The target is a beta-hydroxyacyl-ACP dehydratase from Spirochaetota: MSEAQNFRPVTSYIPHRAPMLLVDRIIEITREKITSELTIKEDNIFFDSGLLIEPGLIEHMAQTSALHAGYWYKDEDKDAPVGFIGLIRDLKIYALPAAGSVIFTRSELTQRVLNANLSCGKVFCKDRLLAQCEMRIFEIWERKT

The starting binder is an antibody Fv: VH: QVQLQESGPGLVAPSQSLSITCTVSGFSLTSYGVNWVRQPPGKGLEWLGMIIEEGITMYNSALKSRLSISKDNSKSQVFLKMNSLHTDDTARYYCARSNDDGLDYWGQGTTLTVSS VL: DIVLTQSPASLSASVGETVTITCRASGNIHNDLAWYQQKQGKSPQLLVYSASDLADGVPSRFSGSGSGTQYSLKINSLQPEDFGSYYCQHIHRFPYTFGGGTKLEIK

Predicted complex (target, then binder):
Amino acid sequence: MSEAQNFRPVTSYIPHRAPMLLVDRIIEITREKITSELTIKEDNIFFDSGLLIEPGLIEHMAQTSALHAGYWYKDEDKDAPVGFIGLIRDLKIYALPAAGSVIFTRSELTQRVLNANLSCGKVFCKDRLLAQCEMRIFEIWERKT
Amino acid sequence: QVQLQESGPGLVAPSQSLSITCTVSGFSLTSYGVNWVRQPPGKGLEWLGMIIEEGITMYNSALKSRLSISKDNSKSQVFLKMNSLHTDDTARYYCARSNDDGLDYWGQGTTLTVSS
Amino acid sequence: DIVLTQSPASLSASVGETVTITCRASGNIHNDLAWYQQKQGKSPQLLVYSASDLADGVPSRFSGSGSGTQYSLKINSLQPEDFGSYYCQHIHRFPYTFGGGTKLEIK
């Protein structure tokens, strides 16, 4: 019974839907950063050979950044735009999480220029850093659904 | 010889703020997280929150609005702040080192009494 | 939040007996469970991690077991130094909650 932050379902903040929804909830959010959570399940589309593989971690970090922006757009009474990854820099993946693991991801907004968000993401399981990168997420407004 | 030691004010009035310092030695705060745990007299352990080596903080859901954890890696210190104290906050406060295994080293704790 | 329910809350036993303490989680914690011993007036000490692995220096008379939502700590051939309180904690997902504790007293 942990309603610590009284957030709406993540689908109210971002357009992503099953089977391409790879973020479960917001743990913490400010204007500058977000922390999200994901439980690793065997039925995940990026699950392979007992692990959530690299594209899954990358998509999870991207959706966390999108969730950060979408939360504040909702606060401004706007719909979330469609986003896409325009650039990934300094990607390091140290380990992949197994089924049943719970990961959490910090995304920090470092720059916002026009229709792009530059953020630094780090993925953890418990105290262990699993992956990190910088991402530039471009937003496309006026996309339906 | 990993050691953690808490130091705090001992006695604080209701509605005031608490600040407790955990000083660590034998390990680096850039390599391990530190947790805060309290124990009211005669009662069990309550996890308050933690700060991991990268500086990310997580908090007990019920206490989140009153808690702040921070650290200074160069001084080997972790700080717990708690605002708007109640008499129910009377407890022994511990800091403990964490890793993937759990809380492997604990301080001896410091007692906070909240009373007028 | 995952709730841990320990049982029994208190237990009386004699030196040389074998006792078992249980910890039930409100959701699957995938063996991310630790056990702690707290002797009267002392700080807690890690006994078991990952449900079944003994921490360094812990006597082999202690053993942890379980999976999913059901976990146990077993103490064979109790010694005088084993009396005190025992707590389970999960480190599966935040917040890292503790069980309510089990007080083990000499009979």

Numbering runs sequentially along each chain and follows no antibody scheme. Nothing here is measured: structures and outcomes alike are predictions.

The site consists of target strands and neighbouring loops. I27, V102, F104 and F124 provide a hydrophobic surface, accompanied by the charged R25, E37 and R106. One loop carries G100, and another sets two opposite charges side by side, K126 and D127. At the start, heavy-chain CDR-H2 and light-chain CDR-L3 cover the hydrophobic surface, light-chain D32 pairs with target K126, and heavy-chain S98 hydrogen-bonds to target D127.

The first step is heavy-chain M58L+D100N. M58 rests against target I27 and F104, while D100, in CDR-H3, only grazes the target from C125 to R128. The design ranks about level with the start, which remains the running best. L58 keeps F104 but loses I27, and N100 settles against target K126. These changes may cancel, or may each matter little.

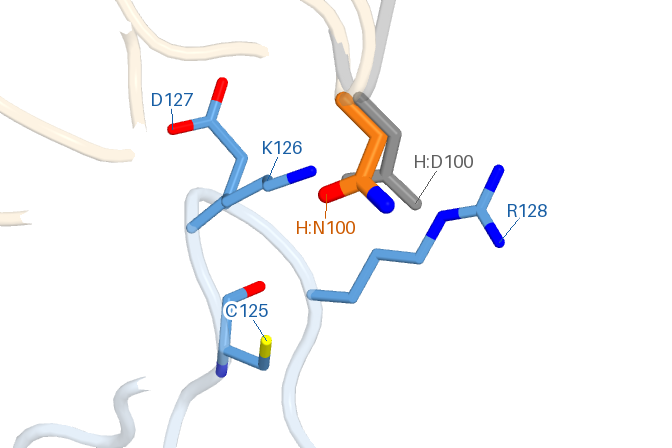
Heavy-chain D100N beside target C125 to R128, with the old side chain gray, the new one orange and target residues blue. In every panel, a dashed line is a polar contact in that particular model; the description keeps to bonds found in a majority of the models.

Heavy-chain I56L + light-chain F94D alters two residues that touch target F104. I56 also meets target R106 and F124, and the backbone of F94 hydrogen-bonds to target R25. Predicted binding is much weaker. L56 lies against target T35 instead, and D94 makes only glancing contact. Disrupting the hydrophobic cover while placing a carboxylate near target E37 is a plausible cause.

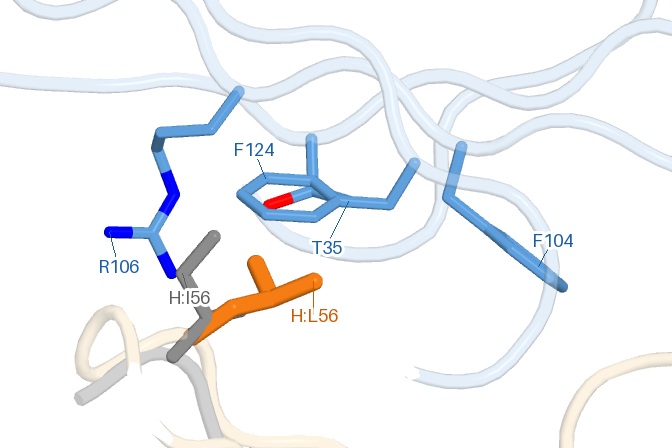
Heavy-chain I56L with target T35, F104, R106 and F124.

Next comes heavy-chain G33A + light-chain D32S+H92D. G33 brushes target D127, D32 forms a salt bridge with target K126, and H92 leans on target V102. The design ranks far lower. It cannot be placed reliably on the target, so there are no trustworthy contacts to explain the result.

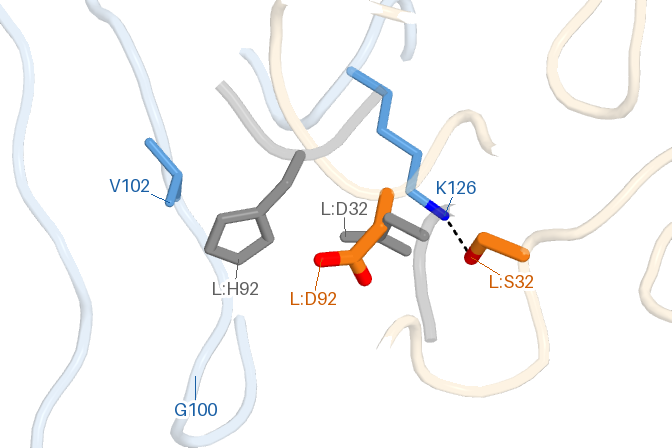
Light-chain H92D+D32S with target G100, V102 and K126.

Heavy-chain I52F+E54W+I56Y puts aromatic rings into CDR-H2. All three old residues touch target F124, both isoleucines reach F104, and I56 also meets R106. Predicted affinity falls sharply. The binder shifts: W54 stays on target F124, but F52 meets D127 and Y56 meets E28, T35 and R106, while heavy-chain M58 loses F104. Together, the rings are probably too bulky for the original fit.

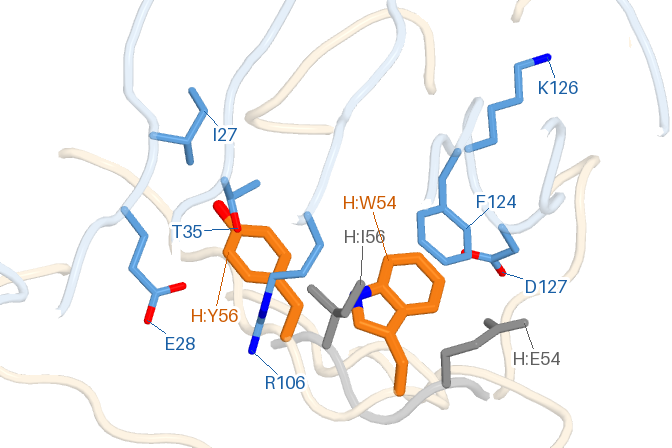
Heavy-chain I56Y+E54W with target residues including E28, T35, R106 and F124.

In heavy-chain S98N+N99S, CDR-H3 neighbours trade identities. S98 hydrogen-bonds to target D127, which N99 only skims. Predicted binding is essentially unchanged, and the swaps are not kept. N98 preserves the hydrogen bond and S99 finds no stable partner, suggesting that either small polar donor can serve at position 98.

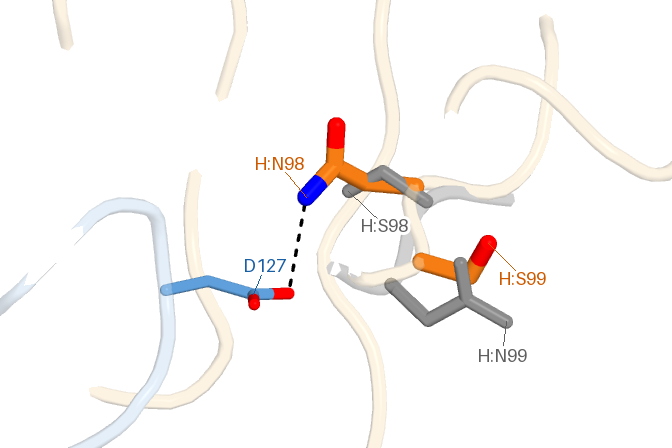
Heavy-chain S98N+N99S with target D127.

Heavy-chain D100W + light-chain Y96E changes two marginal contacts, those of D100 with target C125 to R128 and of Y96 with target K126. This is a poorer predicted binder. W100 lies against target R128, E96 has no lasting contact, and heavy-chain I56 and M58 both lose target F104. That lost packing may be the cost, and an added acid may also be unwelcome around target D127.

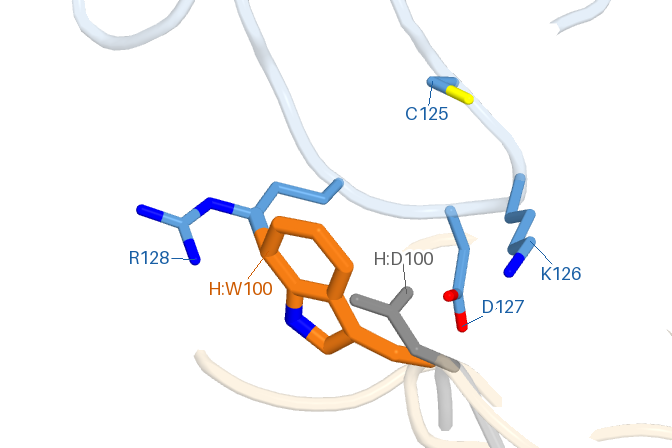
Heavy-chain D100W with target C125 to R128.

The next step is heavy-chain M50H + light-chain D32W. M50, in CDR-H2, scarcely reaches target D127, whereas D32, in CDR-L1, holds the salt bridge to target K126. The modelled interaction gets much weaker. H50 remains marginal, and W32 rests on K126 without pairing its charge. The missing bridge and added bulk probably contribute, despite a new backbone hydrogen bond from light-chain I91 to that lysine.

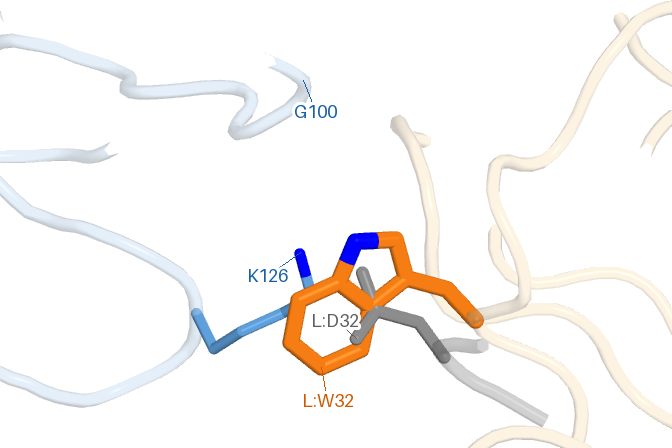
Light-chain D32W with target G100 and K126.

Light-chain R93Q+F94Y alters CDR-L3. R93 forms a salt bridge with target E37, hydrogen-bonds to T39 and touches V102, though it sits near the positive R25. F94 engages target R25 and F104. The design ranks lower. Y94 retains both contacts, while Q93 keeps only V102, so the arginine's polar interactions seem to outweigh its repulsion from R25.

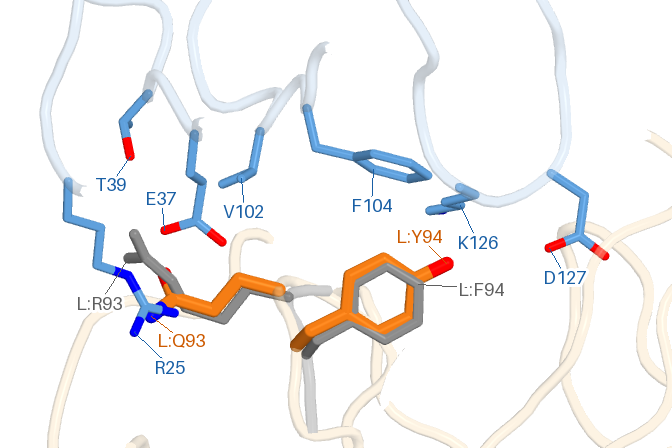
Light-chain R93Q+F94Y with target residues including R25, E37, T39, V102 and F104.

Light-chain D32G+Y96W concerns target K126, which D32 pairs with and Y96 lightly touches. Predicted affinity falls. W96 now presses against the lysine, but G32 makes no steady contact. Aromatic packing apparently does not make up for removing the lysine's polar partner.

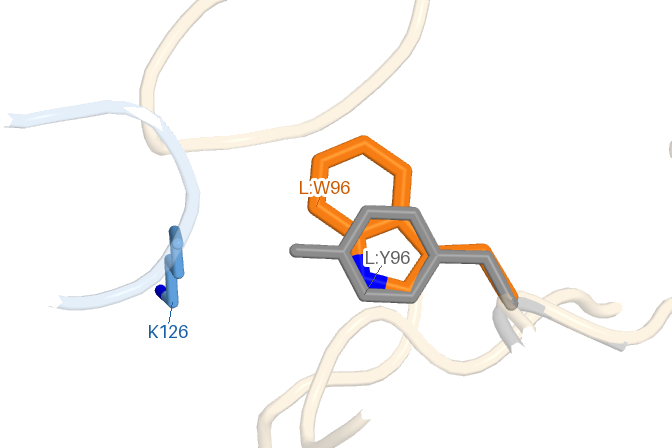
Light-chain Y96W with target K126.

Heavy-chain D100Y + light-chain H30L involves both target loops: D100 skirts C125 to R128, and H30, in CDR-L1, rests on G100. Predicted binding is weaker. Y100 lies along target D127 and R128, and L30 still meets target G100. These contacts do not explain the decline.

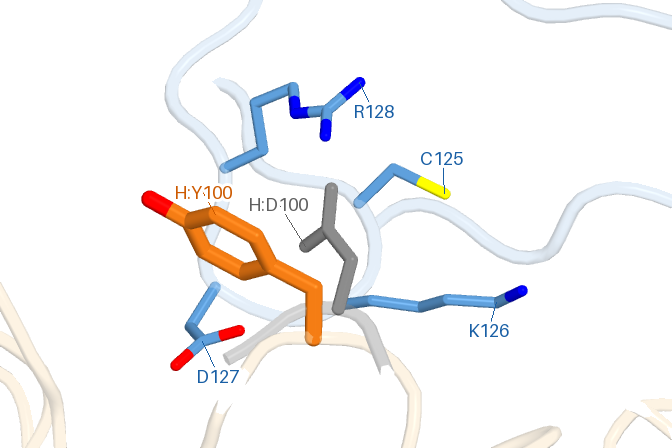
Heavy-chain D100Y with target C125 to R128.

Heavy-chain M58L+D100S + light-chain D32G revisits M58 on target I27 and F104, D100 at the fringe of the charged loop, and D32 on target K126. The modelled interaction weakens. L58 keeps only F104, S100 stays marginal, G32 loses K126, and light-chain F94 trades F104 for I27. Because M58L is tolerated in the first step, the loss at K126 is the likelier cause, though it is not isolated.

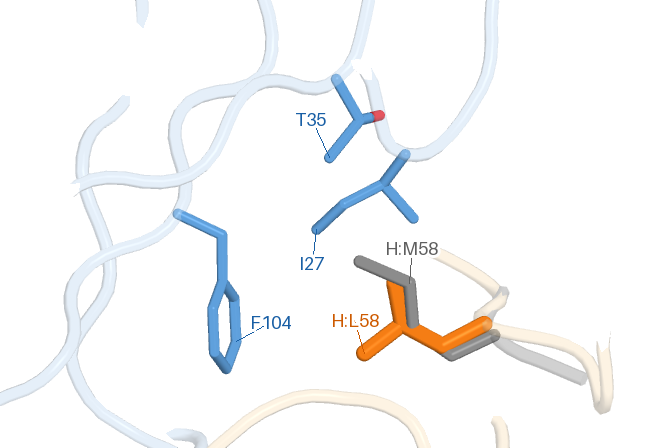
Heavy-chain M58L with target I27, T35 and F104.

Light-chain F94H+Y96R changes the CDR-L3 residue that contacts target R25 and F104 and the one that grazes target K126. The design ranks higher and replaces the start as the running best. H94 still covers F104, and R96 forms a salt bridge with target D127, whose backbone gains a hydrogen bond to heavy-chain D100. Hydrogen bonds to target R25 and T39 are lost. Giving D127 a positive partner is a likely benefit, although the two swaps are not tested separately.

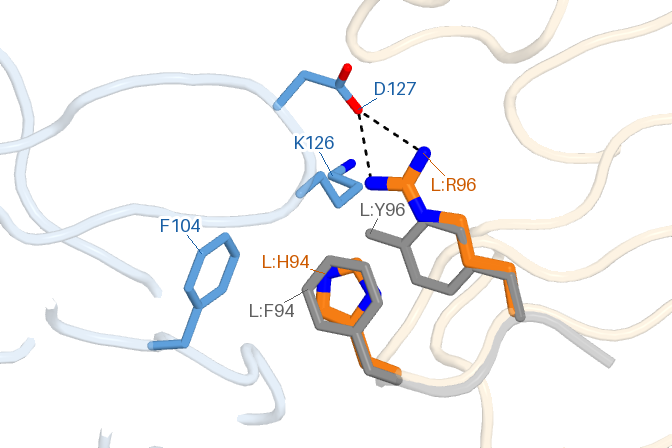
Light-chain F94H+Y96R with target F104, K126 and D127.

On this background comes heavy-chain G33S+I52L + light-chain D53N. G33, in CDR-H1, brushes target D127, I52 touches target F124, and D53, in CDR-L2, has no stable target contact. Predicted affinity rises, and all three swaps carry forward. S33 hydrogen-bonds to D127, L52 spans F124 and D127, and N53 remains unengaged. Light-chain H94 gains a backbone hydrogen bond to target R25, while H92 loses its bond to target G100. Fuller enclosure of D127 plausibly accounts for the gain.

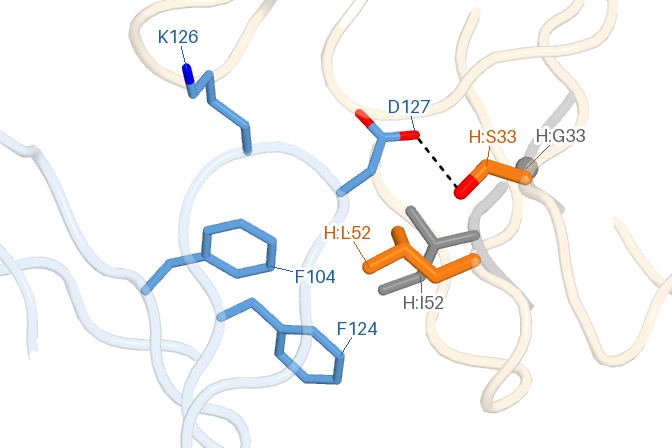
Heavy-chain I52L+G33S with target F104, F124, K126 and D127.

Heavy-chain E53P + light-chain H30N changes a CDR-H2 residue that now lacks steady target contact and the histidine resting on target G100. The result is a better predicted binder and becomes the running best. N30 keeps that contact and adds a hydrogen bond to the glycine's backbone. P53 has no steady partner, and heavy-chain E54 loses a salt bridge to target K122. The new hydrogen bond may help, as may stiffening of the loop by proline.

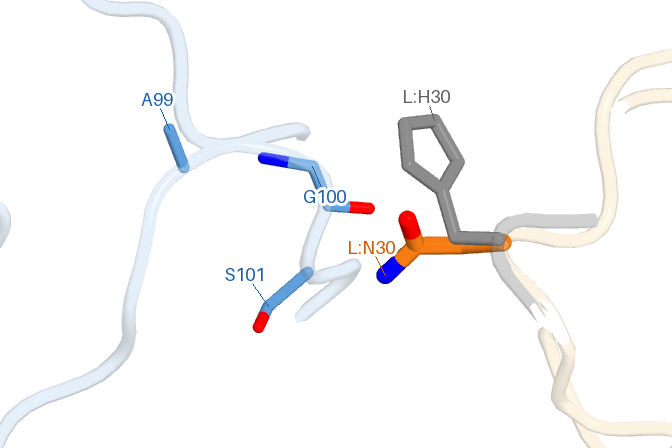
Light-chain H30N with target A99, G100 and S101.

Light-chain D32S+H92Y replaces the salt-bridge partner of target K126 and the histidine on target V102. The ranking hardly moves, so the running best stands. S32 hydrogen-bonds to K126, while Y92 touches target V102 and G100 and bonds to the G100 backbone. The bridge thus appears dispensable in this setting, perhaps because the lysine keeps a polar partner and the tyrosine compensates.

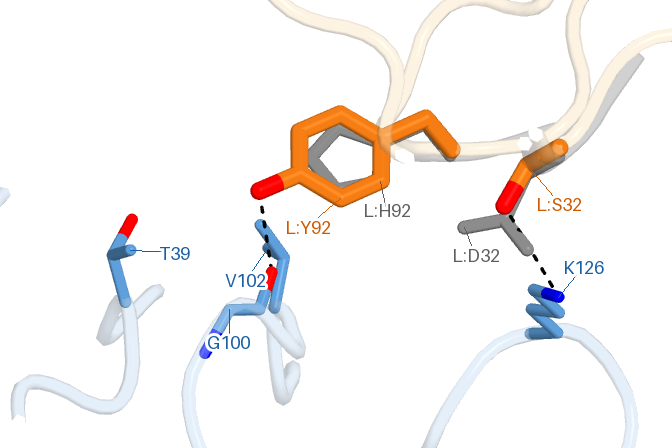
Light-chain H92Y+D32S with target T39, G100, V102 and K126.

Heavy-chain L52F+N99D alters the leucine spanning target F124 and D127 and the asparagine just within reach of D127. Predicted affinity stays about the same, and neither swap is retained. F52 adds target F104 to the leucine's contacts, while D99 remains peripheral. A single added ring seems to fit here, although the extra contact brings the pair no clear advantage.

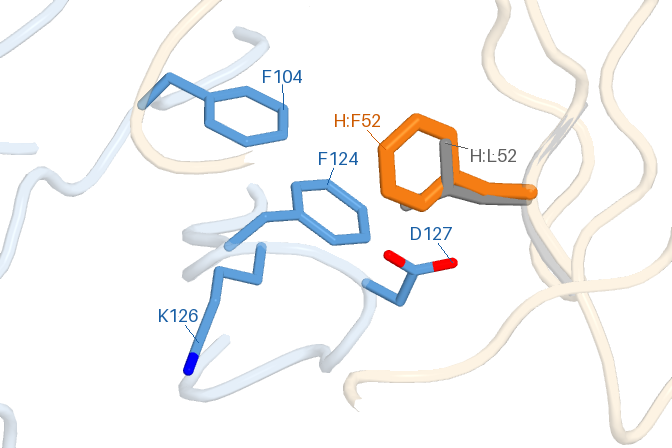
Heavy-chain L52F with target F104, F124, K126 and D127.

Another step is heavy-chain S33A + light-chain H92R+R96L. S33 and R96 hold target D127 by a hydrogen bond and a salt bridge, and H92 touches target V102. Predicted binding is weaker. A33 and L96 give up both bonds to D127. R92 keeps V102 and bonds to the backbone of target G100, but light-chain N30 loses its hold there. Depriving D127 of polar partners is the most likely cost.

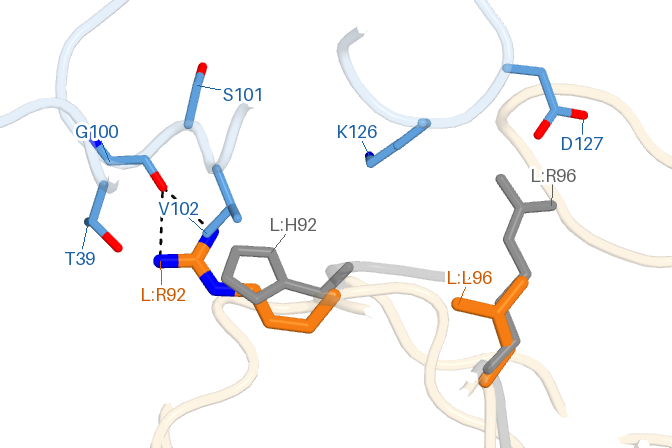
Light-chain H92R+R96L with target residues including G100, V102, K126 and D127.

The best design overall carries heavy-chain G33S+I52L+E53P and light-chain H30N+D53N+F94H+Y96R: VH: QVQLQESGPGLVAPSQSLSITCTVSGFSLTSYSVNWVRQPPGKGLEWLGMILPEGITMYNSALKSRLSISKDNSKSQVFLKMNSLHTDDTARYYCARSNDDGLDYWGQGTTLTVSS VL: DIVLTQSPASLSASVGETVTITCRASGNINNDLAWYQQKQGKSPQLLVYSASNLADGVPSRFSGSGSGTQYSLKINSLQPEDFGSYYCQHIHRHPRTFGGGTKLEIK

It ranks far higher than the start, and its interface is predicted with confidence.

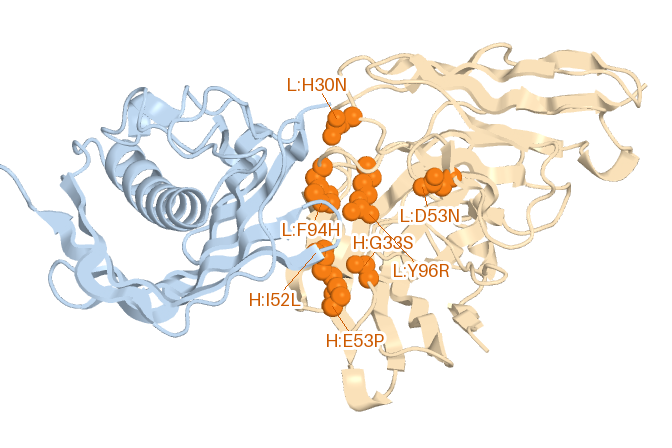
The whole final complex, target pale blue and binder pale orange, with side chains that differ from the start as orange spheres.

Against this target, the predictions favor a binder that covers the hydrophobic strands and gives the loops matching polar partners, though the grouped swaps make each residue's role an inference. Target D127 suits a positive side chain at light-chain 96 and small hydrogen-bond donors at heavy-chain 33 and 98. Target K126 suits aspartate at light-chain 32, or serine accompanied by light-chain Y92. Light-chain R93 complements target E37, and light-chain N30 offers an amide to the backbone of target G100. Over target I27, V102, F104 and F124, the favored arrangement has medium-sized hydrophobic residues at heavy-chain 52, 56 and 58, with phenylalanine tolerated at 52, and rings at light-chain 92 and 94.

The predictions argue against crowding CDR-H2 with several aromatics at once or stripping polar partners from target E37, K126 and D127. Acids at light-chain 92, 94 or 96 and large aromatics at heavy-chain 100 appear only in lower-ranked designs, so they too are best avoided.